Engineer: A helix proline, surrounded by aromatic side chains from our nanobody, marks the site on this target, an ABM domain-containing protein.

The target sequence is: MTLKLIAEDFIQPEHLNAVLPLYQELVEKTRSESGCIAYDLYHDHKQKGHFVFIEEWMSREALDLHVQSEHFQRLVPLIDQYQIQAGRFTHLHRFEVLLSNKE

The starting nanobody is: QLQLVESGGGLVQAGGSLRLSCTASGSTIMMGWFRQGPGKEREFVAYINVKDGTAYYADSVKGRFTISRDNAKNTLYLQMNSLKSEDTAVYYCAARDFERYRYAVWGKGTRVTVSS

In silico complex, binder last:
């Protein structure tokens, strides 16, 4: 059973130039993980510094490997220094599908 | 709910040493230290992977600071040597819990003042 996740970061707007290369490397290296189905980063054009990751992983074990990866362990603390507040993290598998475009 | 309690801050002369501690109330996967100096922005100091003990340091502290932990006490340490006035800051412990969620838990901070 795949895992679907939404993660939100709230970055100090004055540090976007410093954080964007860190996000770029994080996304690129994460997408190379064999257990990563999707890892997409979005910037809220209505709220500067509000970022959303939409992620899908093959399994819980794949997510565990991601968190232990060199790129996660190195880059996430560097990004965290620019956070305005704690981020938000939502496991979509906590929610049952109500409506779907497939059967 | 993961809670972090820092201790060990204080006033120290330049060139001196200080050891900070941070005790976590539950399981962690990553722990680290950040700091915010007067009129400055928060910056990364050091981080340790709880599972394998691999440590990472900001360039400004490499060779002077050592991060370590005591797994039995669930306690993180920062040994700070050769302190400089630029190290004056509130030092915050941060940790991520076993659930490996995106957000970190932060302590209230402990103040370090380095006098010249």

Analyst: That proline is the target's P77. Every structure and outcome we discuss comes from computer prediction, with nothing measured at the bench.

Engineer: Take M30V+R102V. The binder's M30 touches the target's F72, Q73 and P77, while R102 meets A7 and F89 and forms a salt bridge with D9. Is this mutant predicted to bind worse than the start?

Analyst: Yes, far worse, and it cannot be placed reliably on the target. Losing the salt bridge may matter, but either replacement could be responsible.

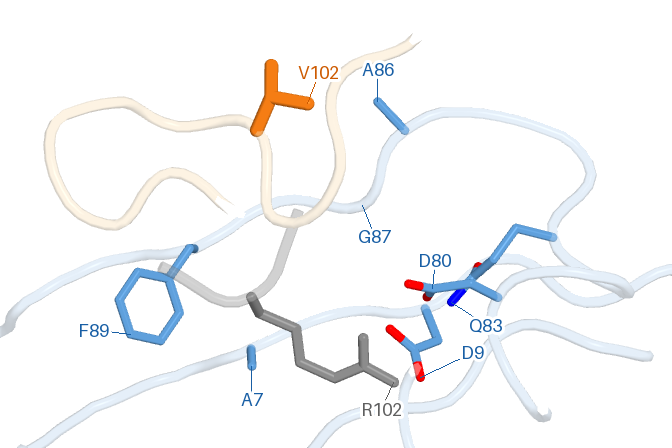
R102V is laid onto the earlier pose, with the old side chain gray, the new one orange and target residues, including A7, D9 and F89, blue. The close-ups each come from a single predicted structure, whose polar contacts are dashed; a bond that most other predictions lack is treated as absent in the text.

Engineer: The binder's Y103 rests against the target's A86 and G87, and A104 grazes D80. Is Y103K+A104P predicted to be stronger, weaker or unchanged?

Analyst: About unchanged, so we keep the start. K103 only skims A86 and G87, while P104 settles against D80. The two effects may offset each other.

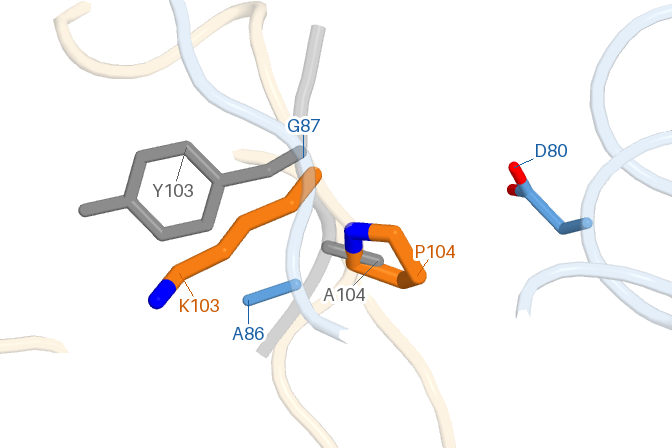
Y103K+A104P is shown with target residues D80, A86 and G87.

Engineer: The binder's R96 forms a salt bridge with the target's D80, and Y101 touches F89. Does R96Y+Y101N compromise predicted binding?

Analyst: Yes, it does, and no dependable pose emerges. Removing both a charge pair and an aromatic contact is a plausible cause, though their shares are unknown.

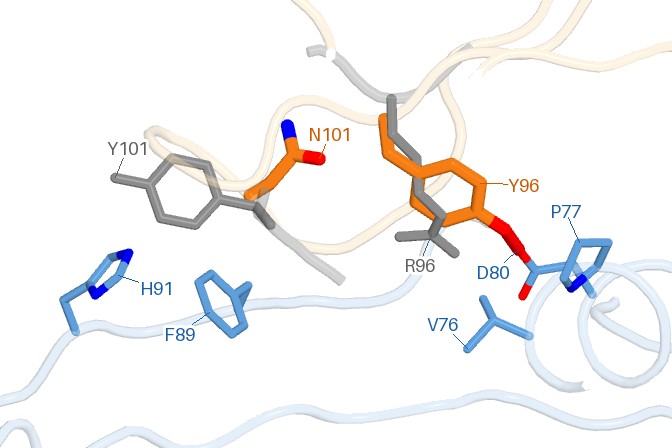
R96Y+Y101N is shown with target residues including D80 and F89.

Engineer: Suppose we try Y47K+R96T, changing that same arginine and the binder's Y47, which lies against the target's Q73 and P77. Would that be a predicted upgrade?

Analyst: No, a large downgrade, with the pose uncertain. Lysine offers no ring to P77 and threonine no charge to D80, and either loss could hurt.

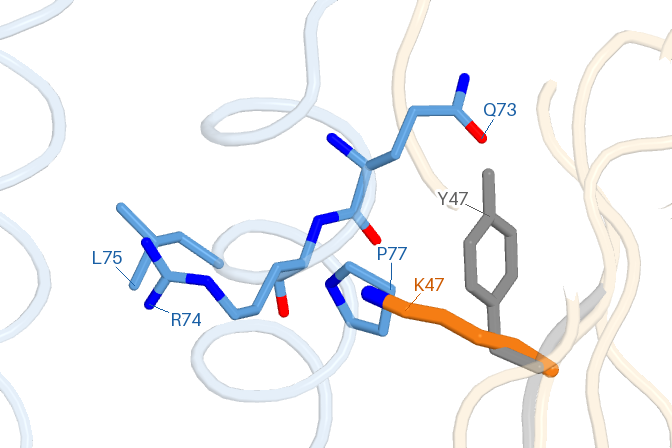
Y47K is laid onto the earlier pose near target residues Q73, R74 and P77.

Engineer: In Y101T+A104N, the binder gives up the tyrosine touching the target's F89 and the alanine grazing D80. Does it gain or lose predicted affinity?

Analyst: It loses affinity in the prediction, so the start stands. Its placement is too uncertain to read contacts from, but I suspect the missing ring.

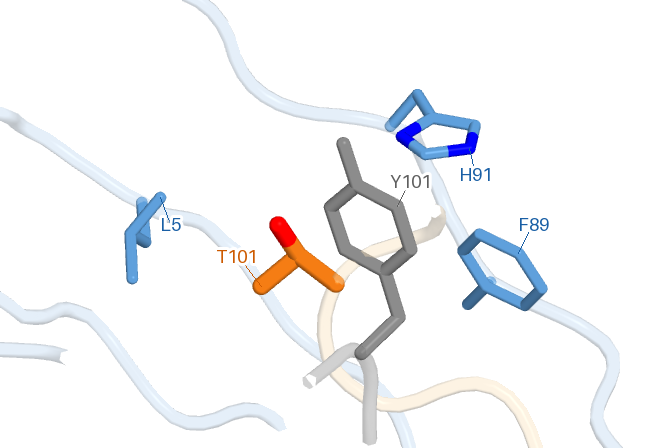
Y101T is shown with target residues L5, F89 and H91.

Engineer: The binder's I29 touches the target's V67, and F98 just reaches R60. Is I29Y+F98Y predicted to bind worse?

Analyst: No, far better, and it becomes the best design so far. Y29 contacts both V67 and F72. Y98 lies against the target's D64 and V67, hydrogen-bonds to Q68, and bonds to R60 through its own backbone. The binder's unchanged Y101 also gains contact with the target's E55 and H66, including a hydrogen bond to H66. Tyrosine's ring and hydroxyl probably suit this partly greasy, partly polar surface, although neither replacement can take sole credit.

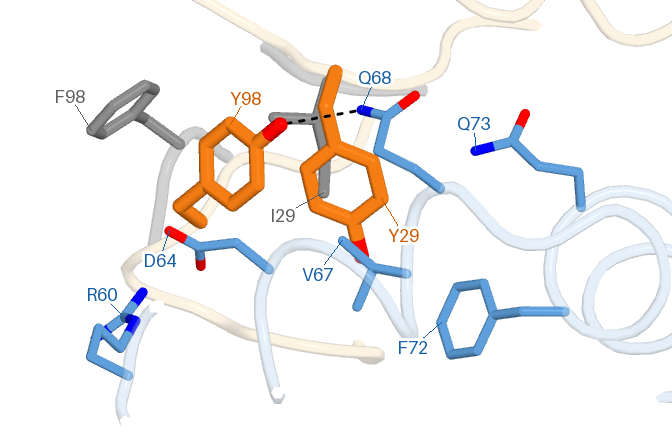
I29Y+F98Y is shown with target residues including D64, V67, Q68 and F72.

Engineer: In that design, the binder's N49 hydrogen-bonds to the target's Q68 and touches Q73. Where does the prediction put N49T: stronger, weaker or unchanged?

Analyst: Weaker. T49 still touches Q73 but loses the hydrogen bond, and the binder's K51 and Y56 lose contact with Q68 and Q73, respectively. Threonine may be too short to stand in for the amide.

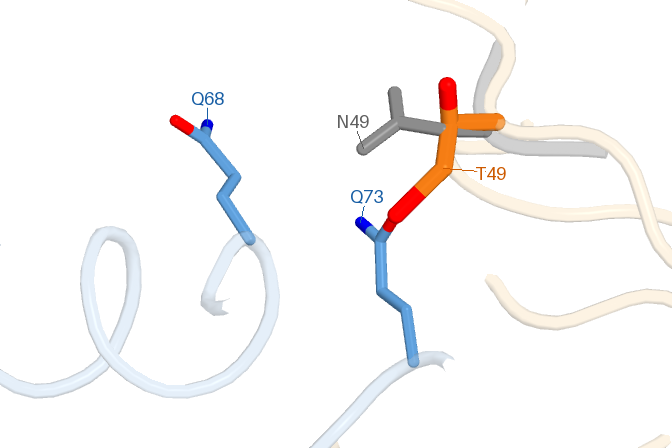
N49T is shown with target residues Q68 and Q73.

Engineer: The binder's M30 still meets the target's F72, Q73 and P77, while E99 brushes R60 and F89. Does M30Q+E99D compromise modelled binding?

Analyst: No, it improves it, and both replacements carry forward. Q30 gives up F72, keeps Q73 and P77, and hydrogen-bonds to Q73's side chain and backbone. Nearby, the binder's Y47 picks up Q73 and R74, and Y56 trades Q73 for L78. D99 stays peripheral, so glutamine's hydrogen bonds are the likelier explanation, though its effect is not isolated.

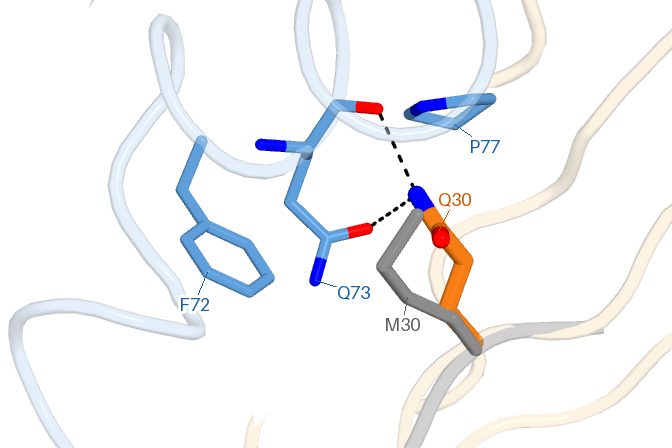
M30Q is shown with target residues F72, Q73 and P77.

Engineer: The binder's Y29 touches the target's V67 and F72. Y103 now lies along A7, G87, R88 and F89, hydrogen-bonding to D9 and the backbone of E8. Would Y29M+Y103W be a predicted upgrade?

Analyst: No, a steep downgrade, without a trustworthy pose. Tryptophan is bulkier and lacks the hydroxyl, while methionine has no ring. Either could spoil the fit.

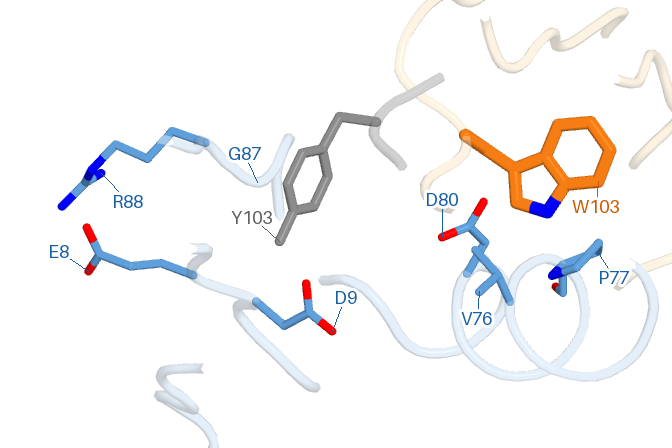
Y103W is laid onto the earlier pose near target residues E8, D9, G87 and R88.

Engineer: The binder's Y47 contacts the target's Q73, R74 and P77. Does Y47F gain or lose affinity?

Analyst: It gains predicted affinity and becomes the best design so far. F47 keeps only P77, and the binder's Y56 returns from L78 to Q73. The hydroxyl seems dispensable, but the contacts do not explain the gain.

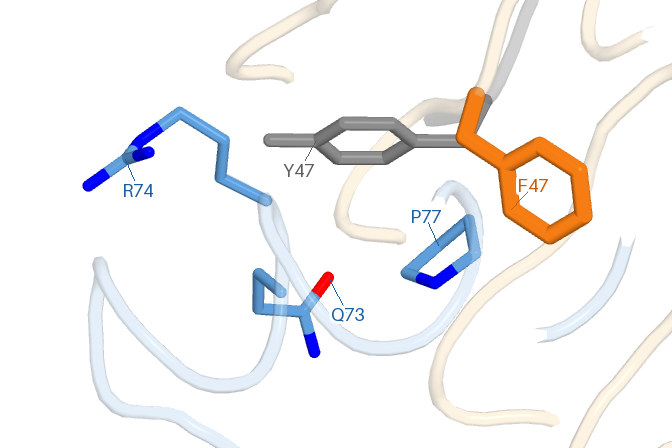
Y47F is shown with target residues Q73, R74 and P77.

Engineer: The binder's N49 still bonds to the target's Q68 and touches Q73. Is N49E expected to bind worse than the best design so far?

Analyst: Yes, worse. Like threonine, glutamate keeps Q73 and loses the Q68 hydrogen bond. That suggests asparagine has the reach and bonding geometry this spot favors.

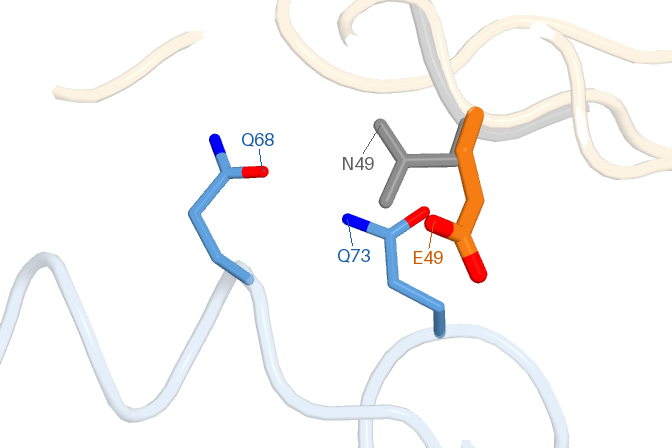
N49E is shown with target residues Q68 and Q73.

Engineer: The binder's D99 grazes the target's F89, while R102 pairs with D9 and now contacts F53 and F72. Does the prediction class D99Y+R102N as stronger, weaker or unchanged?

Analyst: Far weaker. Neither new residue holds a steady contact, and the pose shifts. The binder's Q30 no longer nestles against Q73, Y98 leaves D64, and R42 loses its bond to D80's backbone. R102 may be an anchor, though both mutants that remove it carry a second replacement.

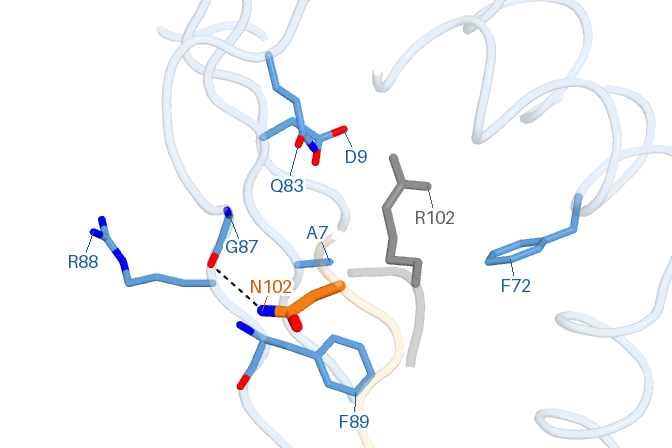
R102N is shown with target residues including D9, F72 and F89.

Engineer: The binder's R100 only brushes the target's F89. Does R100S compromise predicted binding?

Analyst: No, it roughly matches the best design so far, which we keep. Serine makes the same faint contact, so this side chain probably contributes little.

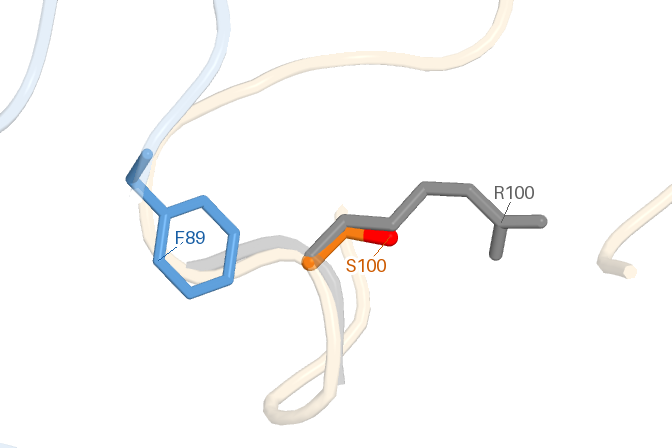
R100S is shown with target residue F89.

Engineer: Suppose we swap in F47L, where the binder's ring rests on the target's P77. Is that a predicted upgrade?

Analyst: No, a large downgrade. L47 still touches P77, and the binder's Y101 gains F72. However, its Q30 loses P77, F34 loses D80, and R42 loses its bond to D80's backbone. A flat ring may seat this whole face in a way branched leucine cannot.

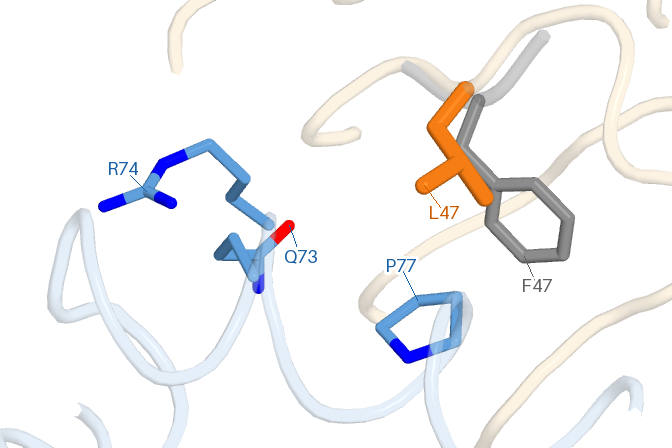
F47L is shown with target residues Q73, R74 and P77.

Engineer: The binder's Y29 meets the target's V67 and F72. Y101 now sits among L5, E55, L63, H66, V67 and F89, hydrogen-bonding to E55 and H66. Does Y29Q+Y101R gain or lose affinity?

Analyst: It loses a great deal of predicted affinity. Q29 only skims V67, Q68 and Q73. R101 keeps L63, V67 and F89, but loses the hydrogen bonds and brings its positive charge near the target's R60. The binder's Y98 lets go of D64, V67 and Q68, although R96 gains F72. Repulsion and poorer packing may both contribute.

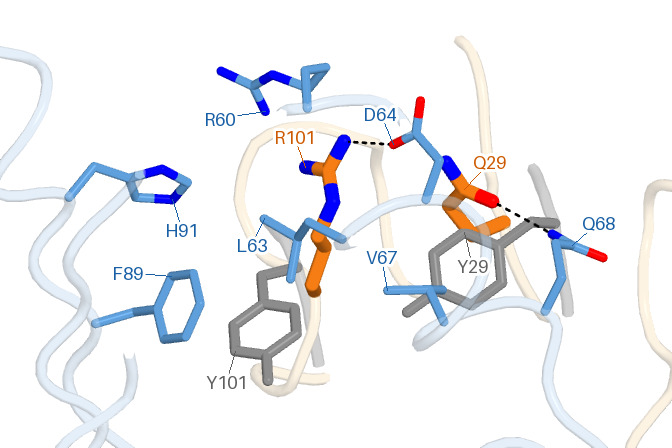
Y29Q+Y101R is shown with target residues including R60, L63, V67 and F89.

Engineer: The binder's R100 and A104 lightly touch the target's F89 and D80, respectively. Is R100N+A104P predicted to bind worse?

Analyst: No, about the same, and it is not kept. Both contacts stay faint, while the binder's R102 gains the target's V76 and Q30 loses P77. These positions seem to tolerate some change.

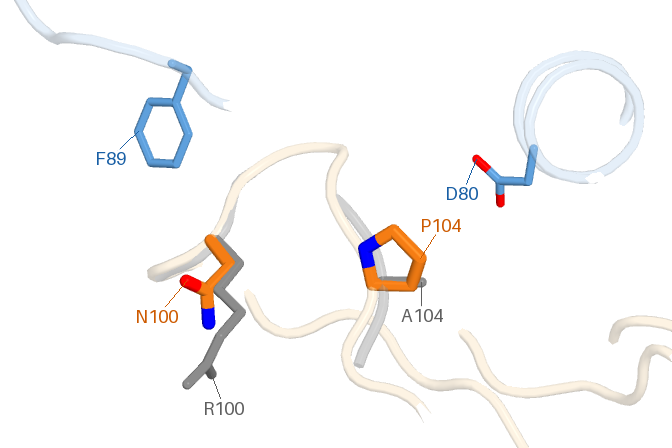
R100N+A104P is shown with target residues D80 and F89.

Engineer: Which design comes out best overall?

Analyst: The one carrying I29Y+M30Q+Y47F+F98Y+E99D. It is predicted to bind far better than the start, with a confidently modelled interface.

Its sequence is: QLQLVESGGGLVQAGGSLRLSCTASGSTYQMGWFRQGPGKEREFVAFINVKDGTAYYADSVKGRFTISRDNAKNTLYLQMNSLKSEDTAVYYCAARDYDRYRYAVWGKGTRVTVSS

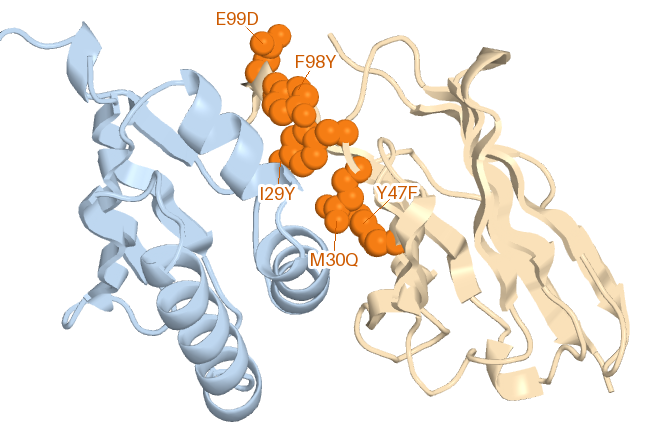
The final complex shows the target in pale blue and the binder in pale orange, with side chains that differ from the start as orange spheres.

Engineer: So what does this target want from a binder?

Analyst: The predictions favor aromatic rings supported by well-placed polar groups. Around the target's P77, that means the binder's F34, F44 and F47, with amides at Q30 and N49 to hydrogen-bond to the target's Q73 and Q68. Tyrosines at binder positions 29 and 98 cover the target's V67, while those at 101 and 103 reach its strands and add hydrogen bonds. Arginines at 96 and 102 pair with the target's D80 and D9.

They disfavor leucine at binder position 47 and threonine or glutamate at 49. With less certainty, since those replacements come in pairs, they also warn against removing R96, R102, Y29 or Y101, or placing positive charge beside the target's R60. Position 100 offers the most apparent freedom.